# Replacing residues in an antibody against a fungal A/B barrel protein

The starting design is an antibody Fv set against a mostly helical face of its target, a stress-response A/B barrel domain-containing protein from leotiomyceta.

Target: MSSGYVKRTTLFKIPEKNIDLVLKQYEVLRKTAVKDGKPYIVSNVARRITNTSSPLSEGFTISSQSVFRSKEDHDFYDKECPAHAELKKVTGSVRTGIMTVVTEGEWPEPKL

Starting design: VH: QVQLVQSGAELKKPGASVKLSCKASGYTSITIKISWVKQATGQGLEWIGEILIAFELTYYNEKFKGRATLTADKSTSTAYMELRSLRSEDSAVYFCARNHFTTGLDIWGTGTTVTVSS VL: DIQMTQSPSSLSASVGDRVTITCKASDHIDNYLAWYQQKPGQAPRLLISGASKLHTGVPSRFSGSGTGKDYTLTISSLQPEDFATYYCQQHKRLVETFGGGTKVEIK

The predicted pose of the binder on its target:
């Protein structure tokens, strides 16, 4: 059963001077996030957006993509996770814009 | 059982630098985060910045960013704060404290007194 | 930065009095609020975390309440060891900020 995975994409408008610090905080997230003492985030990738000169990027500068096994794990991440709370303290302090979307799908992604 | 042991008092002249230490003893968590707090005589508390020791990840109060530098030695679980270009206004007690996301500053060092005088 | 406005700046009280100290944040801090006690020559000591959670070893006469931007520390029956300065602190956002303090003095 590969259905029911939750995929969360967050885009940030973060000024250049803070991009590397936020990406470092995502490294901390990946290494420290636990639920009931165990790692629970299936995957997280956070990167600079490279097409920032294009209007198509809408001024966003960082992209994060996360995968969770269930809605319950995503809700824990969203509302309770200590490591995510630490990340939000940083991103909430330096961002000028944010967009978060949540989808469901298979994991791993189907090969082309 | 975590204790924060801070370095001893410092007497400095204006324009000098000082480097203060804060050793976390009895504890080795990868998530240990140390905040530095200033208190001038008879004054309130002012947050200087923080460092996540294992990652050497630092955040500063903008008021201090040009003069304060936070570093760490992961192998000894020791945080350091260097203040450069000292002024008389820098005379204060400097505390280190463990910063925890849910509780705030739950363990404090005893403070280091820095006196800047000509 | 989120400003913390603490009041009163000082108060005089007698043993047994009920004492109330308030802090107002300039933006919502979602209960990321701590209260500290500091006696002369000592480091601050955590009393209350999460706006209302009593820290281990702190007497039950201390309580915290509030939500959003408005928070209160209450000492239900002041004891001799409670004469000190009290600080609130928000730690929701960087830079973390303290209230200006409230000195509780013996009447």
């Amino acid at each position: 059963m590969s259905s029911g995975y939750v995929k969360r994409t967050t885009l940030f408008k973060i000024p250049e001077k803070n991009i590397d610090l936020v990406l470092k905080q995502y490294e901390v997230l990946r290494k420290t996030a636990v639920k009931d003492g165990k790692p629970y985030i299936v995957s997280n990738v956070a990167r600079r957006i490279t097409n920032t000169s294009s209007p198509l990027s809408e001024g966003f500068t960082i992209s994060s993509q996360s995968v969770f096994r269930s809605k319950e794990d995503h809700d824990f991440y969203d509302k309770e996770c200590p490591a995510h709370a630490e990340l939000k303290k940083v991103t909430g302090s330096v961002r000028t814009g944010i967009m978060t979307v949540v989808t469901e799908g298979e994991w791993p992604e189907p090969k082309l | 059982q975590v204790q924060l042991v801070q370095s001893g008092a410092e007497l400095k002249k204006p324009g000098a630098s000082v480097k203060l230490s804060c050793k976390a003893s009895g504890y080795t968590s990868i998530t240990i985060k140390i905040s530095w707090v200033k208190q001038a005589t008879g004054q309130g508390l002012e947050w200087i910045g923080e460092i996540l020791i294992a990652f050497e990840l630092t955040y500063y109060n903008e008021k201090f960013k040009g003069r304060a530098t936070l570093t760490a030695d992961k192998s000894t679980s020791t945080a350091y704060m260097e203040l450069r270009s000292l002024r008389s206004e820098d005379s204060a007690v400097y505390f280190c404290a463990r910063n925890h996301f849910t509780t705030g500053l739950d363990i404090w060092g005893t403070g280091t007194t820095v006196t800047v005088s000509s | 930065d989120i400003q913390m406005t603490q009041s009163p700046s000082s108060l005089s009280a007698s043993v047994g009095d009920r004492v109330t100290i308030t802090c107002k944040a300039s933006d919502h801090i979602d209960n990321y609020l701590a209260w500290y006690q500091q006696k002369p020559g000592q480091a601050p000591r955590l009393l209350i975390s999460g706006a209302s959670k009593l820290h281990t070893g702190v007497p039950s006469r201390f309580s915290g309440s509030g939500t959003g931007k408005d928070y209160t520390l209450t000492i239900s029956s002041l004891q001799p060891e409670d004469f000190a300065t009290y600080y609130c602190q928000q730690h929701k956002r960087l830079v973390e900020t303290f209230g200006g303090g409230t000195k509780v003095e013996i009447k």

Residues are numbered sequentially along each chain. Heavy CDR-H2 lies along the target helix carrying Lys24, Val28 and Lys31, while heavy Phe101 and light CDR-L3 meet the stretch from target Pro82 to Ser93. Salt bridges join heavy Lys33 to target Glu86 and light Glu96 to target Lys89.

All structures and binding effects here are predictions from modelled interfaces, not measurements.

## Valine in place of heavy Leu52, methionine in place of heavy Phe55

Heavy Leu52 rests on target Val28, and heavy Phe55 on target Lys24, Val28 and Lys31. What happens when both change?

The mutant is predicted to destabilize the complex greatly, and no reliable pose emerges. A shorter side chain and a lost ring may leave Val28 poorly covered, though their effects cannot be separated.

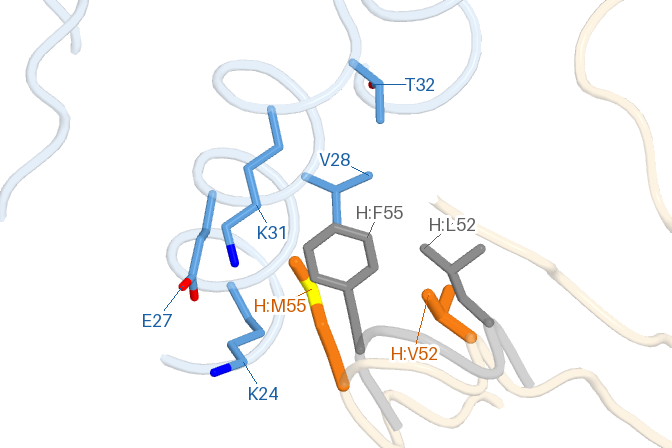
Heavy positions 52 and 55 change to valine and methionine near target Val28 and Lys31, with old side chains gray, new ones orange and target residues blue. Only one of the repeated predictions is pictured each time, with dashes for its possible hydrogen bonds; only those that persist from model to model count as bonds in the text.

## Tyrosine in place of light His91

Light His91 hydrogen-bonds through its backbone to target Lys89. What does a different ring do?

Predicted binding is essentially unchanged. Tyrosine keeps the bond, probably because it does not depend on the side chain. The starting design remains the running best.

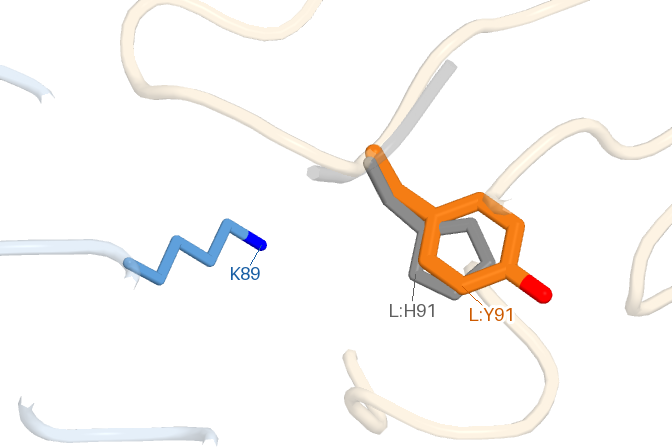
Tyrosine replaces light His91 beside target Lys89.

## Valine in place of heavy Tyr59

How much depends on heavy Tyr59, which touches target Leu21 and Val90 and hydrogen-bonds to target Gln25?

Little, it seems: the complex is predicted to be about as stable. Valine makes no lasting contact, and light Leu94 and Glu96 lose their packing against target Lys89. The contacts do not explain this tolerance.

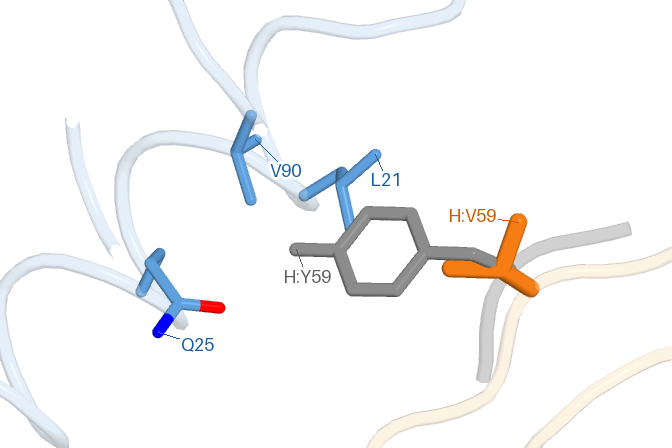
Valine replaces heavy Tyr59 near target Leu21, Gln25 and Val90.

## Isoleucine in place of heavy Phe55, methionine in place of light Tyr32

Heavy Phe55 covers target Lys24, Val28 and Lys31, while light Tyr32 grazes target Ala85. What follows when both become aliphatic?

The pair is predicted to impair binding severely, leaving no dependable pose. Phe55 has more contact to lose and is the likelier cause, but neither replacement is tested alone.

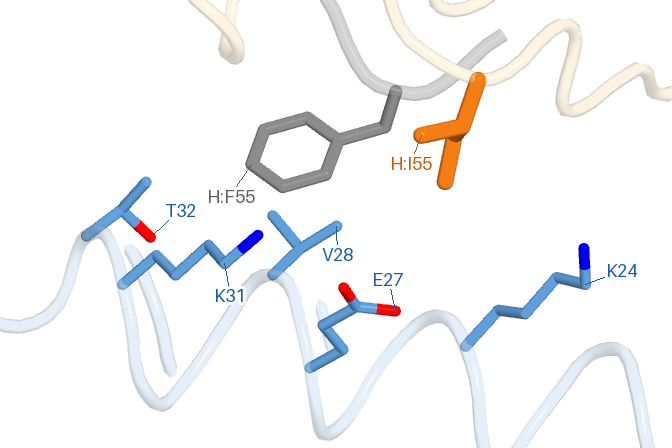
Isoleucine replaces heavy Phe55 near target Lys24, Val28 and Lys31.

## Asparagine in place of light Leu94

Light Leu94 sits against target Lys89 and Val90, with a backbone hydrogen bond to target Ser93. How does a polar amide fare?

It is predicted to destabilize the complex sharply. The antibody adopts a different pose, with the asparagine's backbone bonded to target Lys17. The original site probably needs a larger nonpolar surface here.

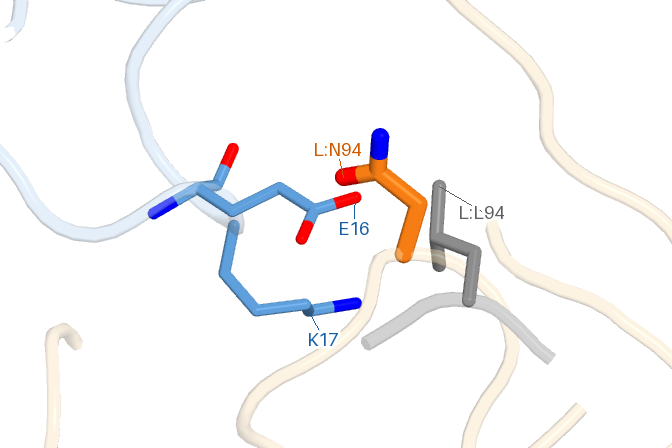
Asparagine replaces light Leu94 near target Glu16 and Lys17, with the old binder laid onto the new pose.

## Methionine in place of heavy Leu57, aspartate in place of light Glu96

Heavy Leu57 leans on target Lys24 and Gln25, and light Glu96 both touches and pairs with target Lys89. What do two conservative replacements do?

Together they are predicted to impair binding greatly, and the pose becomes uncertain. Methionine's flexibility or aspartate's shorter reach could be responsible.

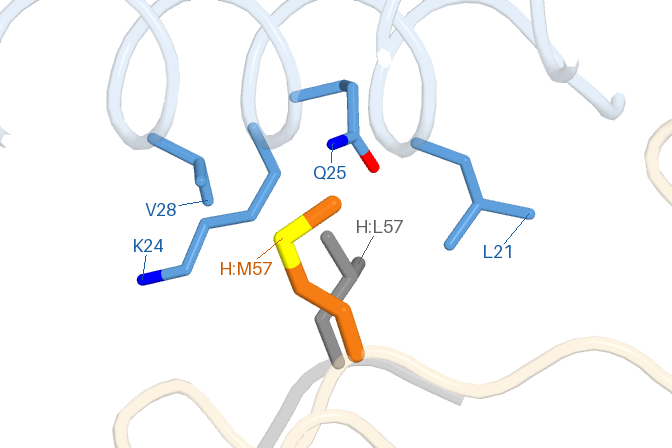
Methionine replaces heavy Leu57 near target Lys24 and Gln25, with the mutant laid onto the earlier pose.

## Phenylalanine in place of heavy Leu57, tyrosine in place of light Glu96

What if these same contacts, with target Lys24 and Gln25 and with target Lys89, are handed to aromatic rings?

The predicted destabilization is again large, with no trustworthy pose. Tyrosine cannot form the salt bridge, and either ring may crowd its surroundings.

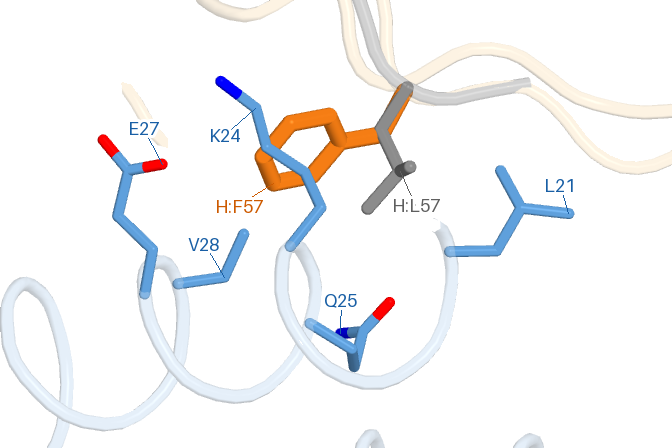
Phenylalanine replaces heavy Leu57 near target Lys24, Gln25 and Val28, with the mutant laid onto the earlier pose.

## Alanine in place of heavy Lys33

Heavy Lys33 pairs with target Glu86 but also lies near the positive target Lys89. What is the net effect of removing its charge?

This single replacement is predicted to impair binding severely, and no convincing pose remains. The salt bridge apparently outweighs any repulsion.

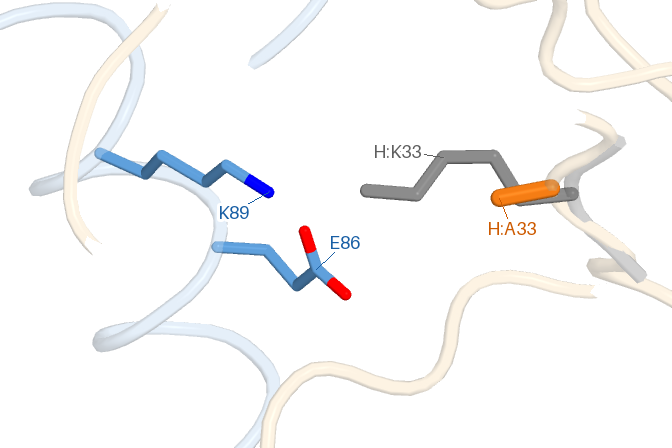
Alanine replaces heavy Lys33 near target Glu86 and Lys89, with the mutant laid onto the earlier pose.

## Asparagine in place of heavy Lys33, leucine in place of heavy Glu50

Heavy Lys33 bridges to target Glu86, and heavy Glu50 just reaches target Lys89. What happens when both turn neutral?

The mutant is predicted to destabilize the complex greatly and has no reliable pose. Losing the lysine could account for this, so leucine's part is unknown.

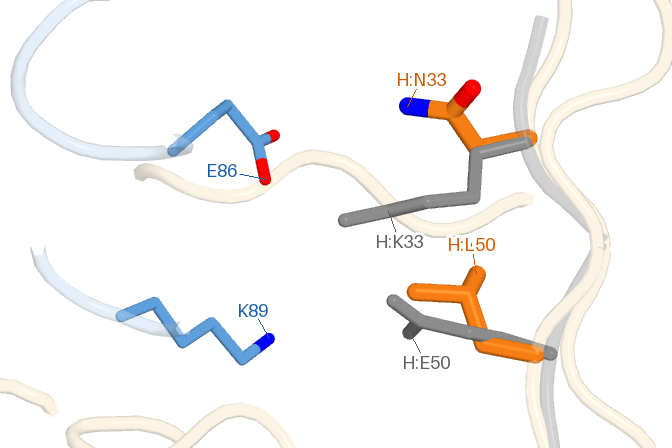
Asparagine and leucine replace heavy Lys33 and Glu50 near target Glu86 and Lys89, with the mutant laid onto the earlier pose.

## Arginine in place of heavy Asn99

Heavy Asn99, in CDR-H3, only brushes target Lys89. What does a long, positive side chain do here?

It is predicted to improve binding, and this mutant becomes the running best. Arginine's own contact does not explain why, since it sits near the like charge of Lys89. Elsewhere, heavy Ile30 and Phe55 gain contact with target Thr32, heavy Leu57 leaves target Gln25, and heavy Glu50 nears the like-charged target Glu86. The benefit may come from a subtle reseating of the loops.

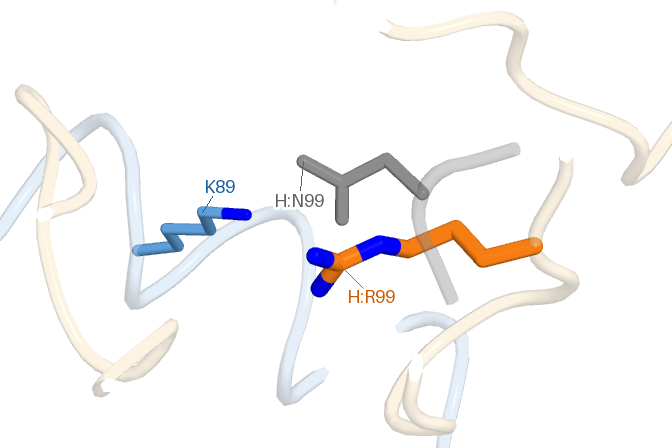
Arginine replaces heavy Asn99 beside target Lys89.

## Tyrosine in place of light Leu94

With heavy Arg99 carried forward, light Leu94 touches target Lys89 and bonds through its backbone to target Ser93. How does a ring compare?

Predicted binding stays level with the running best. Tyrosine keeps both interactions, suggesting that it supplies the nonpolar surface asparagine lacks.

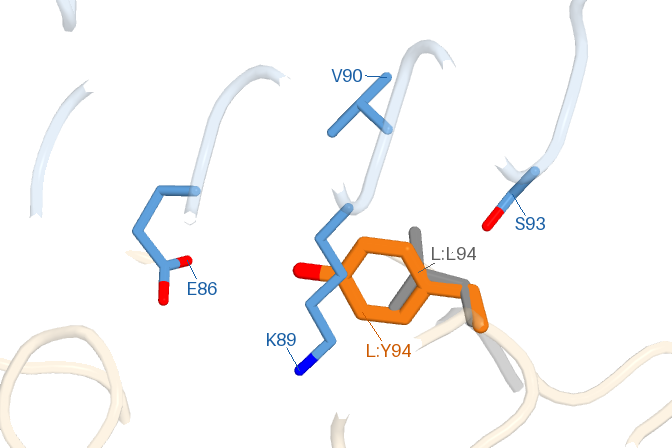
Tyrosine replaces light Leu94 near target Lys89, Val90 and Ser93.

## Aspartate in place of light Glu96

Light Glu96 lies against target Lys89 and forms a salt bridge with it. What does shortening it do?

The predicted stability hardly moves. Aspartate loses the packing but keeps the bridge, so charge seems to matter more than length. This casts suspicion on methionine at heavy 57 in the earlier pair, although that mutant lacked heavy Arg99.

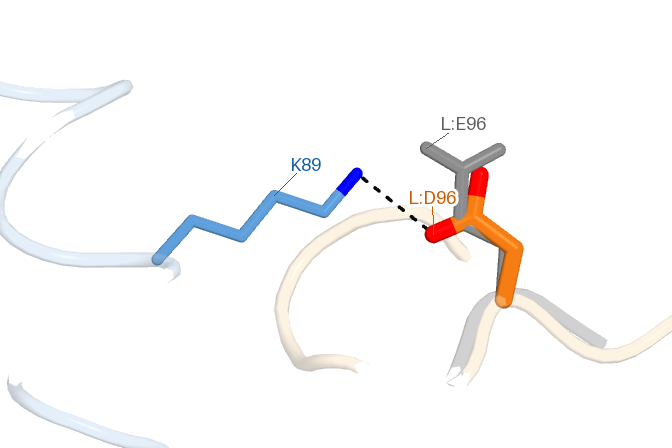
Aspartate replaces light Glu96 beside target Lys89.

## Arginine in place of heavy Ile30

In the running best, heavy Ile30 touches target Thr32. How is a charged residue received?

It is predicted to leave binding much as it is. Arginine lies against target Lys31 instead, and heavy Leu57 regains target Gln25 while light Tyr32 loses target Ala85. These exchanges may cancel out.

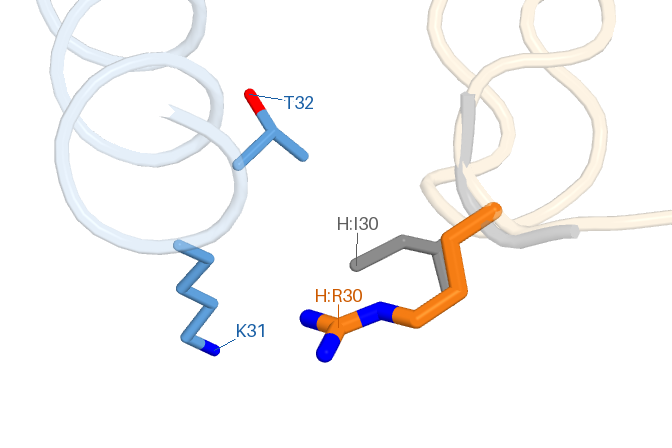
Arginine replaces heavy Ile30 near target Lys31 and Thr32.

## Leucine in place of heavy Phe101 and of light Tyr32

Heavy Phe101 now spans target Val28, Thr32, Pro82, Ala83 and Glu86, and light Tyr32 rests on target Ala85. What do two leucines make of these sites?

They are predicted to impair binding. Heavy Leu101 no longer reaches Val28 or Thr32, and light Leu32 makes no steady contact. Added packing by heavy Lys33 and Thr102 apparently cannot compensate, and either lost ring could matter.

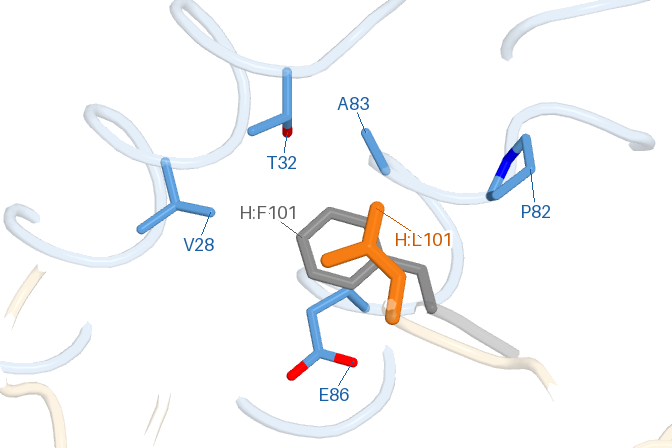
Leucine replaces heavy Phe101 among target Val28, Thr32, Pro82, Ala83 and Glu86.

## Leucine in place of heavy Phe55, tryptophan in place of heavy Phe101

Both phenylalanines touch target Val28 and Thr32; Phe55 also meets target Lys31, and Phe101 target Pro82, Ala83 and Glu86. What if one shrinks as the other grows?

The mutant is predicted to destabilize the complex greatly. Leucine only skims target Glu27 and Val28, tryptophan loses Val28 and Glu86, and heavy Thr102 loses its backbone hydrogen bond to Glu86. Poorer coverage of Val28 by both residues is a plausible cause.

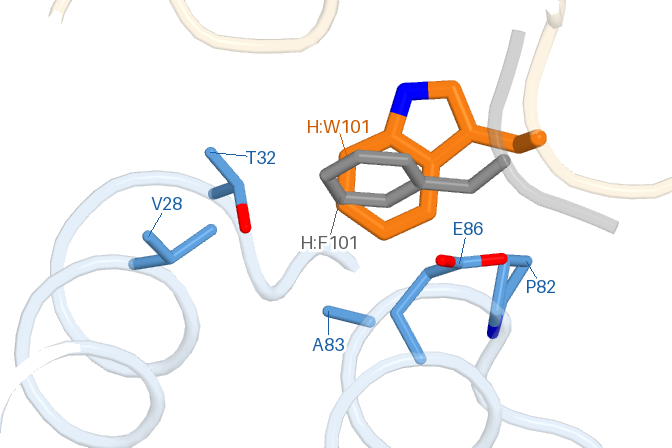
Tryptophan replaces heavy Phe101 near target Thr32, Pro82 and Ala83.

## Threonine in place of heavy Tyr59, alanine in place of light Arg93

Heavy Tyr59 contacts target Leu21, Gln25 and Val90. Light Arg93 hydrogen-bonds to the backbone of target Lys88 and touches target Gly92 and Ser93, near the like-charged target Arg95. What does trimming both do?

Predicted binding is about the same. Threonine has no stable contact and alanine merely grazes target Lys89. Relief of repulsion from Arg95 might offset the losses.

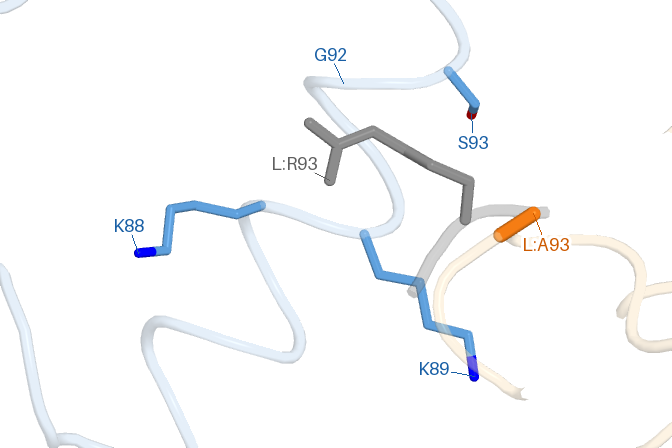
Alanine replaces light Arg93 near target Lys88, Lys89, Gly92 and Ser93.

## Valine in place of heavy Tyr59, alongside heavy Arg99

How much do the tyrosine's contacts with target Leu21, Gln25 and Val90 count in this background?

Once more, no real change in stability is predicted. Valine makes no persistent contact, while light Leu94 picks up Val90. The tyrosine appears dispensable, but the running best retains it.

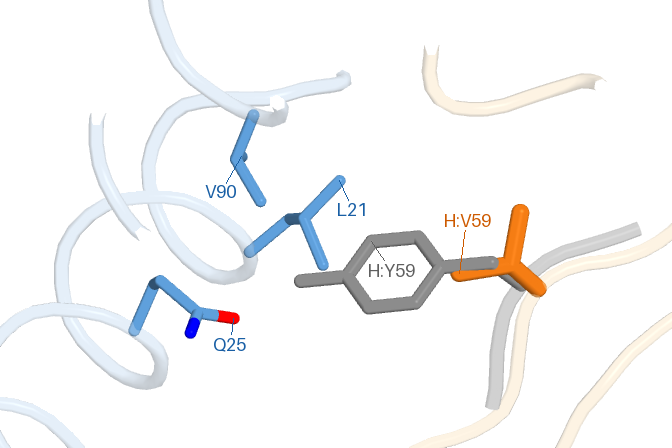
Valine replaces heavy Tyr59 near target Leu21, Gln25 and Val90.

## Leucine in place of heavy Ile32, phenylalanine in place of light Lys92

Heavy Ile32 has no regular target contact, and light Lys92 just grazes target Lys89. What comes of changing them?

The pair is predicted to stabilize the complex and becomes the running best. Neither new residue adds contact, though heavy Leu57 regains target Gln25. Removing a positive charge near Lys89 or adjusting loop shape might help, but neither replacement can take the credit alone.

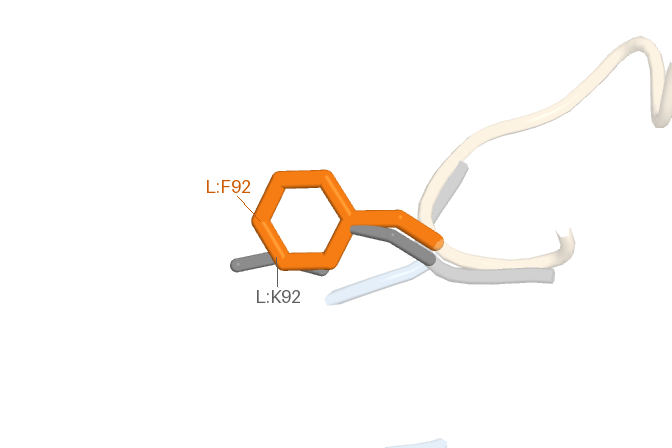
Phenylalanine replaces light Lys92, with no target residue close enough to be drawn.

## The resulting design

The best design overall carries heavy Leu32, heavy Arg99 and light Phe92. It is predicted to bind far better than the start, with a confidently modelled interface.

Final design: VH: QVQLVQSGAELKKPGASVKLSCKASGYTSITLKISWVKQATGQGLEWIGEILIAFELTYYNEKFKGRATLTADKSTSTAYMELRSLRSEDSAVYFCARRHFTTGLDIWGTGTTVTVSS VL: DIQMTQSPSSLSASVGDRVTITCKASDHIDNYLAWYQQKPGQAPRLLISGASKLHTGVPSRFSGSGTGKDYTLTISSLQPEDFATYYCQQHFRLVETFGGGTKVEIK

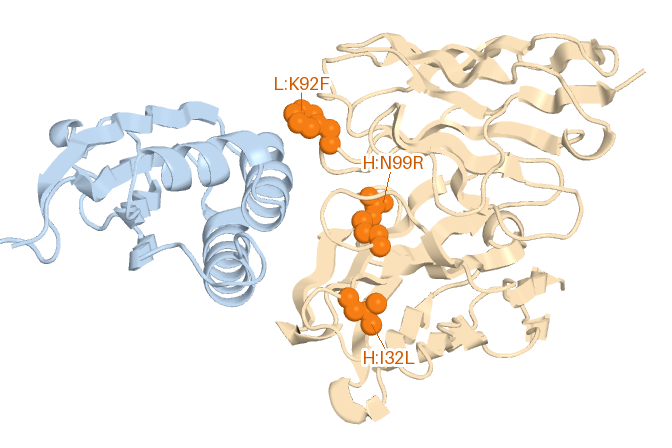
The final complex shows the target in pale blue, the binder in pale orange and the changed side chains as orange spheres.

## What does this target want from a binder?

The predictions favor nonpolar cover around target Val28 and Thr32, from phenylalanines at heavy 55 and 101 and leucine at heavy 52, with heavy Leu57 alongside. Every mutant altering these is predicted to bind worse, although each carries two replacements.

They also favor lysine at heavy 33 for target Glu86, an acid at light 96 for target Lys89, and leucine or tyrosine at light 94. Heavy 30 and 59 and light 91 and 93 tolerate the replacements tried. The predicted gains come from residues with little direct contact: arginine at heavy 99, and heavy Leu32 together with light Phe92.

The changes to avoid are neutralizing heavy Lys33, putting a small polar residue at light 94, and reshaping the side chains that cover target Val28.